Sequence variants of a minibinder against a bacterial PH domain protein from Kurthia

Target sequence: MDIYAQEALYKTLLPHEKIEYSLNGLHADEKMNRLFKCSTLVAATTEHIYLCMTDDESYQIRSISYEQIEAIYQRNRVLSGREIIILTKNKRYSISHIEEANLHHFMQFVQSAWKKKSAYRLFQEQESEETGA

Starting binder sequence: NLERRIERVDRLIREAIAEAGLPPVRSAEVVDKGDGVTDLQMVLSPAAEIVPEFRGRHLDFSLAFLNVNDESQRITDALEPRFRAIAERINAE

Folding the sequences together gives this model.
């Protein structure tokens, strides 16, 4: 990871936000040419998943809140490696070529954080429906 | 031809699942994704799918899980070596 990209990521974090787990993979936007996958650092906090995409000493950082996530799951491609899929209403993120040693812990963390945010939202919606009649 | 390859792979997958002692596939659907890519989408459970992907003459498999836990790992350990063998055999033809 480029030191400038790392500094930019830390500046992007919310106050008191801490990177708990990270992994490296390749990402190609569905709207981009699939022949050009960028080296991507995927960093998880209790509030967001950050994608730090680097290309020829440039970088782009994307922040995905767990509230935006409709699904996050793992694909085990038998011949070509591990992949994470993050689905939001607007976009599908695919991060591929992931080292297996980091993936298990990362996935357990993000799925737990995602479920906590989803459960909290549903709980608030249920309370509102019961009181708002 | 592609249809014969799909039927053969479908049979081999179901045999491998049975040999691994896992419940049978709940449903399967052939999906044309365009650009010479065809998927055989097989539902193993509400949280697990097996997807042979046919790209031209090349076959690979994906095992997709909504939850990463001991169950998903057990299924992966049981099926991945068997599916790798199927893919390698089919791709060598």
């Amino acid at each position: 990871m480029d030191i400038y990209a790392q500094e930019a990521l830390y500046k992007t974090l919310l106050p008191h936000e801490k990177i708990e787990y990270s992994l490296n993979g390749l990402h190609a936007d569905e709207k981009m040419n699939r022949l050009f996958k960028c080296s991507t650092l995927v960093a998880a906090t209790t509030e967001h998943i950050y994608l730090c995409m680097t290309d020829d000493e440039s970088y782009q950082i994307r922040s995905i809140s767990y509230e935006q996530i409709e699904a996050i799951y793992q694909r085990n491609r038998v011949l070509s490696g591990r992949e994470i899929i993050i689905l939001t209403k607007n976009k599908r993120y695919s991060i591929s070529h992931i080292e297996e040693a980091n993936l298990h812990h990362f996935m357990q963390f993000v799925q737990s954080a995602w479920k906590k945010k989803s459960a909290y939202r549903l709980f608030q919606e249920q309370e509102s429906e019961e009181t708002g009649a | 031809n592609l249809e014969r390859r799909i039927e053969r792979v479908d049979r081999l997958i179901r045999e491998a699942i049975a040999e691994a002692g896992l419940p049978p596939v709940r449903s399967a659907e052939v999906v044309d994704k365009g650009d010479g890519v065809t998927d055989l989408q097989m539902v193993l459970s509400p949280a697990a799918e097996i997807v042979p992907e046919f790209r031209g003459r090349h076959l690979d498999f994906s095992l997709a899980f909504l939850n990463v836990n001991d169950e998903s790992q057990r299924i992966t350990d049981a099926l991945e070596p068997r599916f790798r063998a199927i893919a390698e055999r089919i791709n060598a033809e």

The site on the target, a Kurthia PH domain protein, comprises the strand and loop residues from I72 to S80, together with helical residues H104, M107, Q108, Q111 and K115. The fourth strand of the 93-residue binder pairs with the backbone of target Q74, N76 and V78. The following binder loop meets the target's helical residues, and the binder's second helix lies against target V78 and L79.

None of these binders has been made or tested, and all structures and binding effects are predictions. Each variant is compared with the parent sequence, meaning the best design up to that point. All mutations are in the binder.

F61Q replaces a fourth-strand phenylalanine that packs against target V78 and shares a backbone hydrogen bond with it. The mutation is predicted to be severely damaging. No reliable bound arrangement emerges, so new contacts cannot be assigned. A polar amide may be a poor substitute for a hydrophobic side chain here.

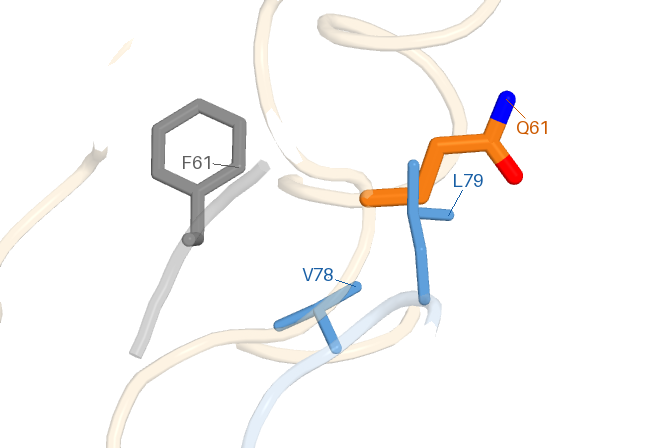
F61Q is overlaid on the parent's pose, with the old side chain in gray, the new one in orange, and target V78 and L79 in blue. In every panel, a dashed line is a polar contact in that particular model; the description keeps to bonds found in a majority of the models.

F65M alters a residue farther along the strand, whose backbone pairs with target Q74. Predicted binding is much stronger, and the variant becomes the parent sequence. Methionine keeps the pairing and also packs against Q74. Elsewhere, binder E80 replaces binder T76 as a hydrogen-bond partner of target N76 and loses its salt bridge to target R82, while binder V68 stops touching target Q74. A flexible chain probably fits this space more easily than a rigid ring.

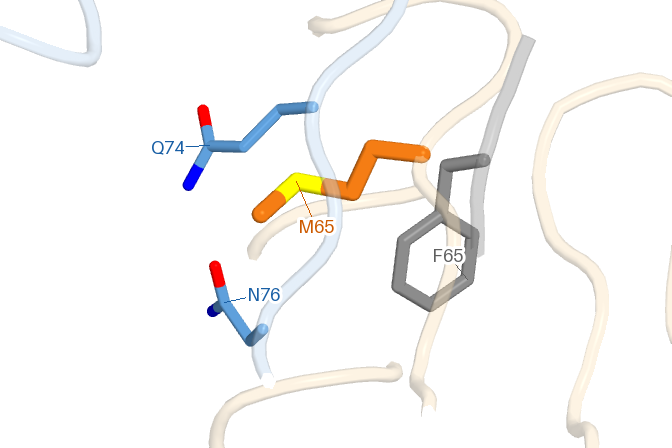
F65M is shown with target Q74 and N76.

F61I exchanges the ring lying against target V78 for a branched aliphatic group. Predicted affinity is higher, and the mutation is carried forward. Isoleucine retains the backbone bond but no longer packs on V78. Binder D60 gains hydrogen bonds to the backbone of target V78 and S80, and binder S62 contacts target R77. The smaller hydrophobic residue may let its neighbors settle closer to the target.

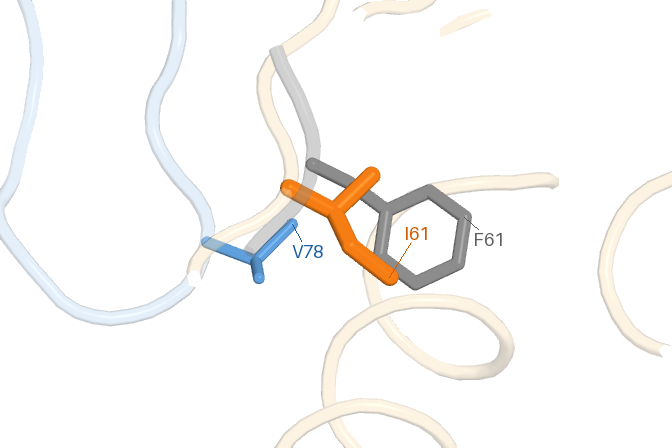
F61I is shown beside target V78.

D70N removes a charge from the second helix, at a residue that only grazes target H104 and Q108. It is predicted to impair binding. The asparagine remains marginally in touch with H104. Binder E49 and A64 gain contacts with target R75, while binder M65 loses its packing on target Q74. These shifts do not clearly explain the decline.

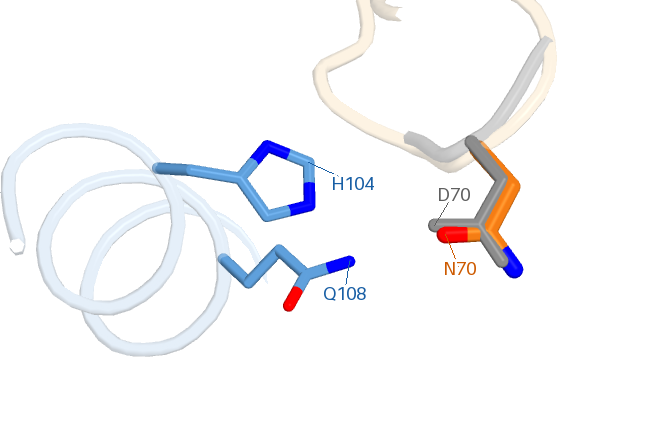
D70N is shown with target H104 and Q108.

E80R reverses the charge of a second-helix residue that hydrogen-bonds to target N76 and rests against both N76 and V78. Predicted binding is far weaker. Arginine keeps only the V78 contact, and binder M65 no longer packs against target Q74. Likely causes are the lost hydrogen bond and the addition of positive charge near an arginine-rich stretch of the target.

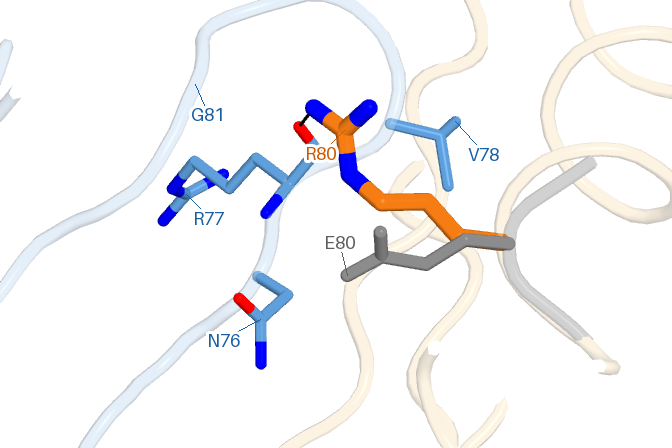
E80R is shown with target N76, R77, V78 and G81.

A64V enlarges a fourth-strand side chain that sits against target Y73. The modelled interface improves, and V64 joins M65 and I61 in the parent sequence. Valine contacts the same tyrosine, although binder S62 loses contacts with target R75 and R77, and binder E80 stops packing on target N76. Valine may cover the aromatic ring better, and its branching at the beta carbon generally favors a strand conformation.

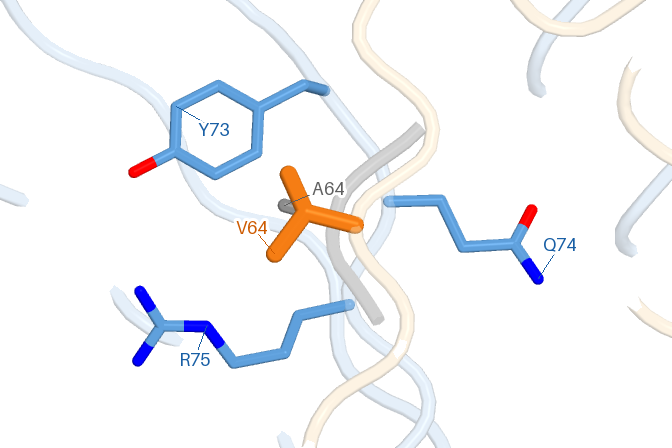
A64V is shown with target Y73, Q74 and R75.

N69H changes a loop residue at the fringe of target H104 and Q108. The mutation is predicted to be tolerated but offers no advantage, so the parent sequence stands. Histidine is just as peripheral. Binder D70 gains a hydrogen bond to target Q108 and binder E80 packs on target V78, while binder Q73 loses its hydrogen bond to target H104. These changes may offset one another.

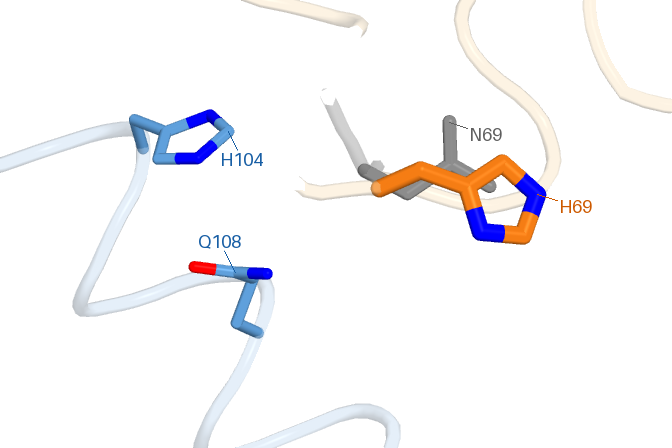
N69H is shown near target H104 and Q108.

V68Y replaces a loop valine that nestles against target H104, M107 and Q111, with its backbone hydrogen-bonded to Q111. The modelled interface deteriorates sharply. Tyrosine spreads across target Y73, Q74, M107, Q108 and Q111 and bonds to the Q74 backbone, while its own backbone bond moves to Q108. Binder N67 loses its bond to target K115, and binder M65 its packing on target Q74. The large ring appears to displace the loop, at a cost that its wider reach does not repay.

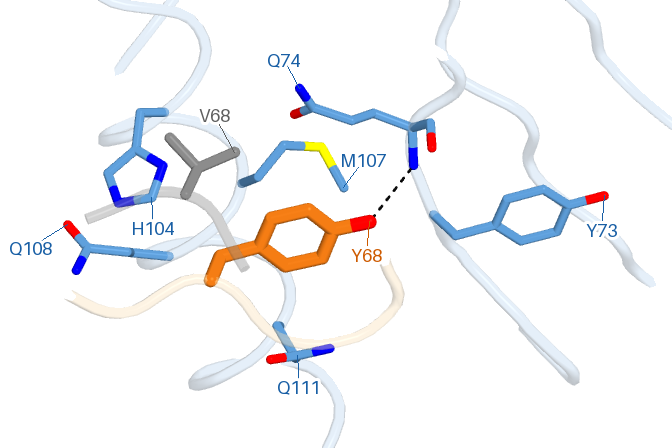
V68Y is shown among target Y73, Q74, H104, M107, Q108 and Q111.

V64I adds a carbon to the valine resting on target Y73. Predicted affinity is essentially unchanged, and valine is retained. Isoleucine touches target R75 as well as Y73, while binder V68 loses contact with target H104. Either beta-branched residue seems to meet the needs of this position.

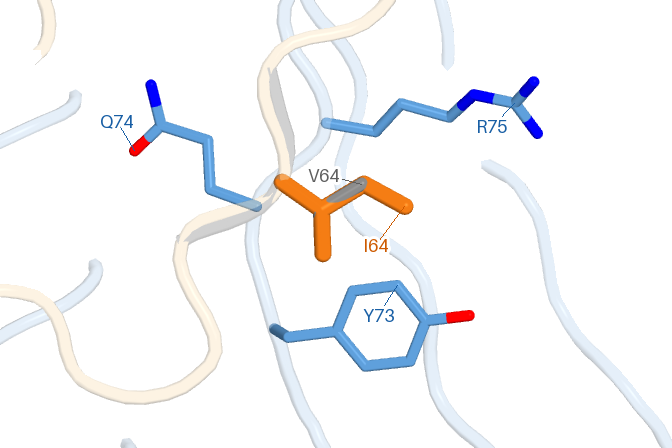
V64I is shown with target Y73, Q74 and R75.

N67D places an acid at the loop position that hydrogen-bonds to target K115. Predicted binding stays about the same, and the mutation is not kept. Aspartate forms a salt bridge with the lysine. The added attraction may be balanced by the cost of drawing water away from the charged groups.

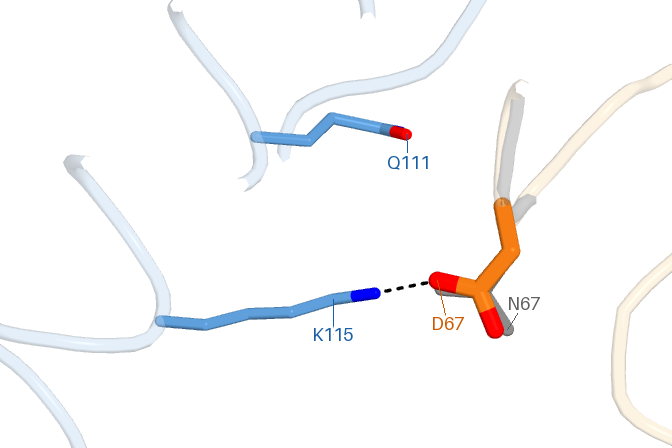
N67D is shown with target Q111 and K115.

M65Q substitutes a polar chain of similar length for the methionine that pairs with and packs against target Q74. It is predicted to be tolerated, without displacing the parent sequence. Glutamine keeps the backbone bond but not the packing, and binder D70 takes over from binder Q73 in bonding to target H104. The advantage of methionine over phenylalanine therefore probably owes more to removal of the ring than to contact with Q74.

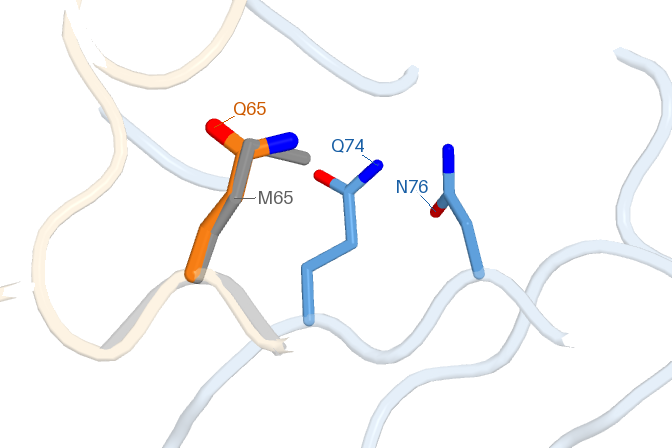
M65Q is shown with target Q74 and N76.

D60E lengthens a fourth-strand acid that hydrogen-bonds to the backbone of target V78, L79 and S80 and to the S80 side chain, while also touching L79. Predicted affinity is similar, and aspartate stays. Glutamate preserves all these interactions and adds packing against target R77. The shared carboxylate appears to matter more than chain length.

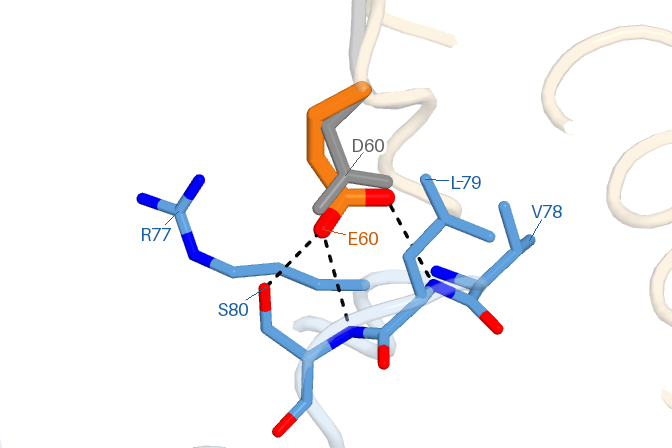
D60E is shown with target R77, V78, L79 and S80.

I61L swaps the isoleucine, whose backbone pairs with target V78, for its isomer. The predicted effect is neutral, leaving isoleucine in place. Leucine maintains the pairing and restores side-chain contact with V78. Since phenylalanine also makes that contact, it does not seem to determine the ranking of hydrophobic residues here.

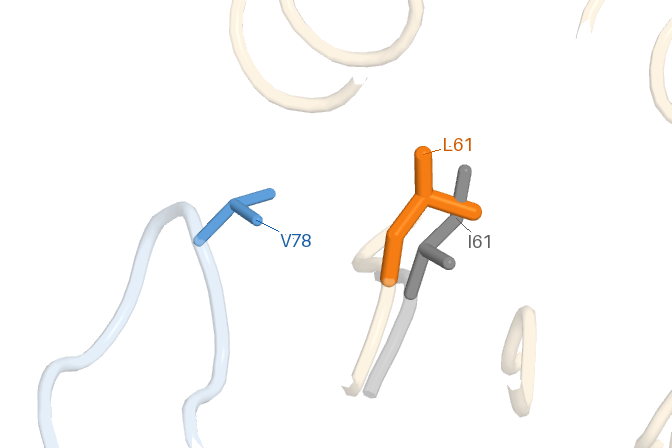
I61L is shown beside target V78.

E88N shortens and neutralizes a second-helix residue that lightly brushes target L79. Modelled binding is comparable to that of the parent sequence, which is retained. Asparagine makes equally little contact, suggesting that this position contributes little to the interface.

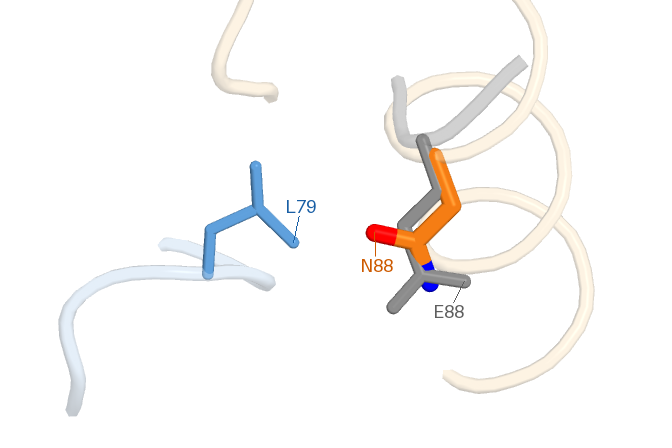
E88N is shown near target L79.

I61K introduces a positive charge at the position paired with target V78. Predicted affinity is far lower. The binder has no dependable placement on the target. As with glutamine, a likely cause is a water-seeking group in a nonpolar setting, where it could disturb the strand pairing or the binder's own fold.

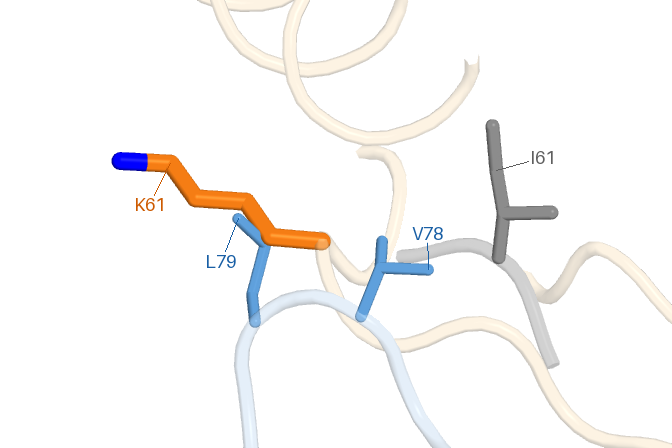
I61K is overlaid on the parent's pose, with target V78 and L79.

S62Y puts an aromatic ring in place of a small fourth-strand residue that contacts target R75. Predicted binding is weaker. Tyrosine hydrogen-bonds to R75 and lies against both R75 and R77, and binder V68 and E80 gain packing on target Q74 and N76, respectively. However, binder D60 loses its bond to the target S80 backbone, and binder Q73 its packing on target H104. Accommodating the ring may pull the binder away from more useful interactions.

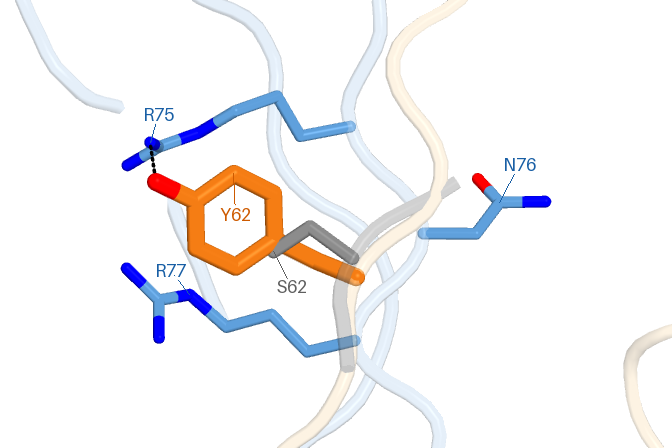
S62Y is shown with target R75, N76 and R77.

I61D replaces the isoleucine opposite target V78 with a short acid. It is predicted to impair binding greatly, and the complex cannot be modelled with confidence. Acidic, basic and neutral polar residues all behave this way, which points to lost hydrophobic character as the common cause.

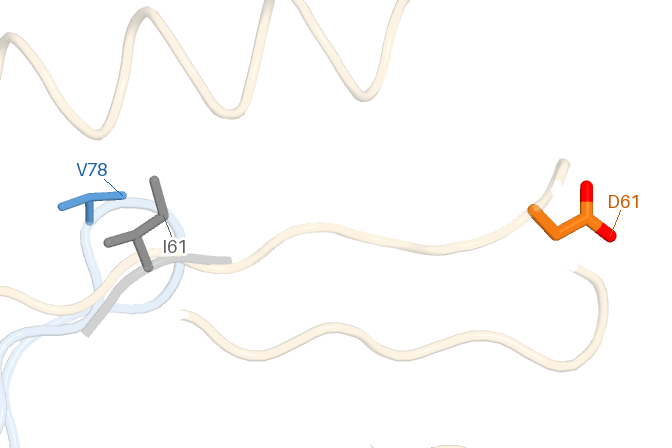
I61D is overlaid on the parent's pose, with target V78.

E53D shortens a third-strand acid that forms a salt bridge with target R77. Predicted affinity holds steady, and the mutation is not adopted. Aspartate keeps the bridge, and binder S62 gains a hydrogen bond to target R75. The flexible R77 side chain can presumably reach either acid.

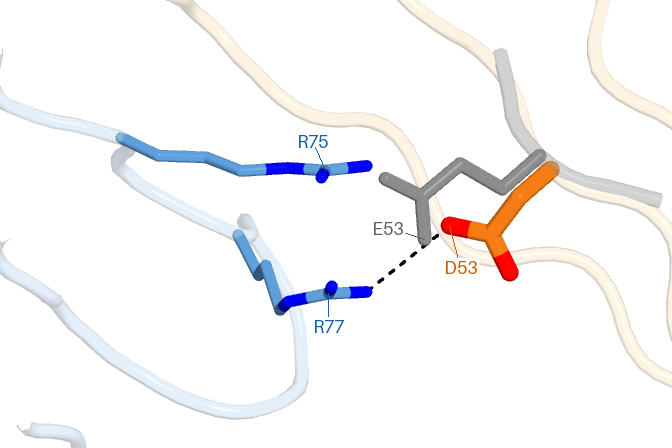
E53D is shown with target R75 and R77.

E93Q neutralizes the side chain of the binder's C-terminal residue, which has no persistent contact with the target. It is predicted to be tolerated, and the parent sequence is unchanged. Glutamine likewise makes no lasting contact, as expected of a position away from the interface.

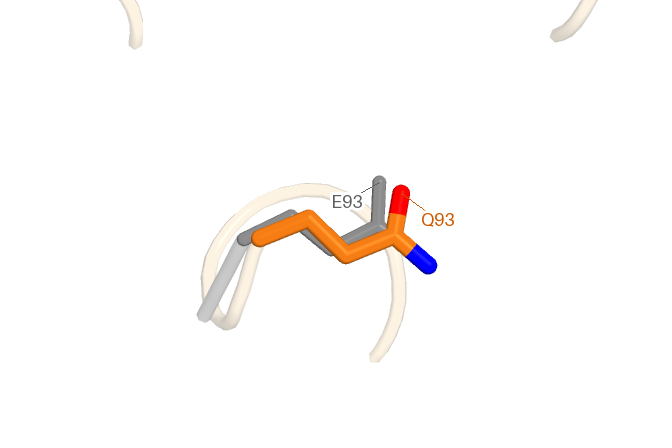
E93Q is shown alone, with no target residue near enough to draw.

The best design overall combines F61I, A64V and F65M. Its interface is modelled with confidence, and its predicted binding is much stronger than that of the starting design.

Final binder sequence: NLERRIERVDRLIREAIAEAGLPPVRSAEVVDKGDGVTDLQMVLSPAAEIVPEFRGRHLDISLVMLNVNDESQRITDALEPRFRAIAERINAE

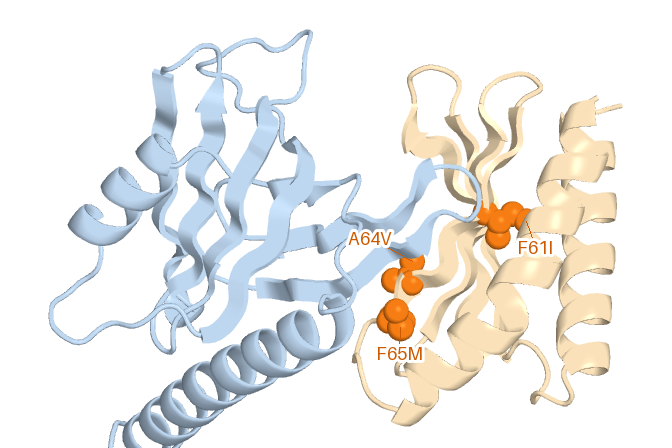
The final complex is shown with the target in pale blue, the binder in pale orange, and the side chains that differ from the start as orange spheres.

For this target, the predictions favor a binder strand whose positions 61, 63 and 65 pair with the backbone of target V78, N76 and Q74. Binder position 61 is best served by isoleucine or leucine, position 64 by valine or isoleucine against target Y73, and position 65 by a flexible residue such as methionine or glutamine. At one end of the strand, either acid at binder position 60 holds the target backbone from V78 to S80. At the other, a compact valine at binder position 68 fits against target H104, M107 and Q111, while asparagine or aspartate at 67 engages target K115. Around this core, an acid at binder position 53 pairs with target R77, binder Q73 meets target H104, and binder R84 and A87 cover target V78 and L79.

In the binder, the predictions disfavor polar or charged residues at 61, tyrosine at 62 or 68, phenylalanine at 65, and replacement of the acids at 70 and 80 by asparagine and arginine, respectively. Extra contacts alone do not reliably raise predicted affinity, and the favored side chains are those of moderate size that appear to fit without disturbing the paired strand or its adjoining loop.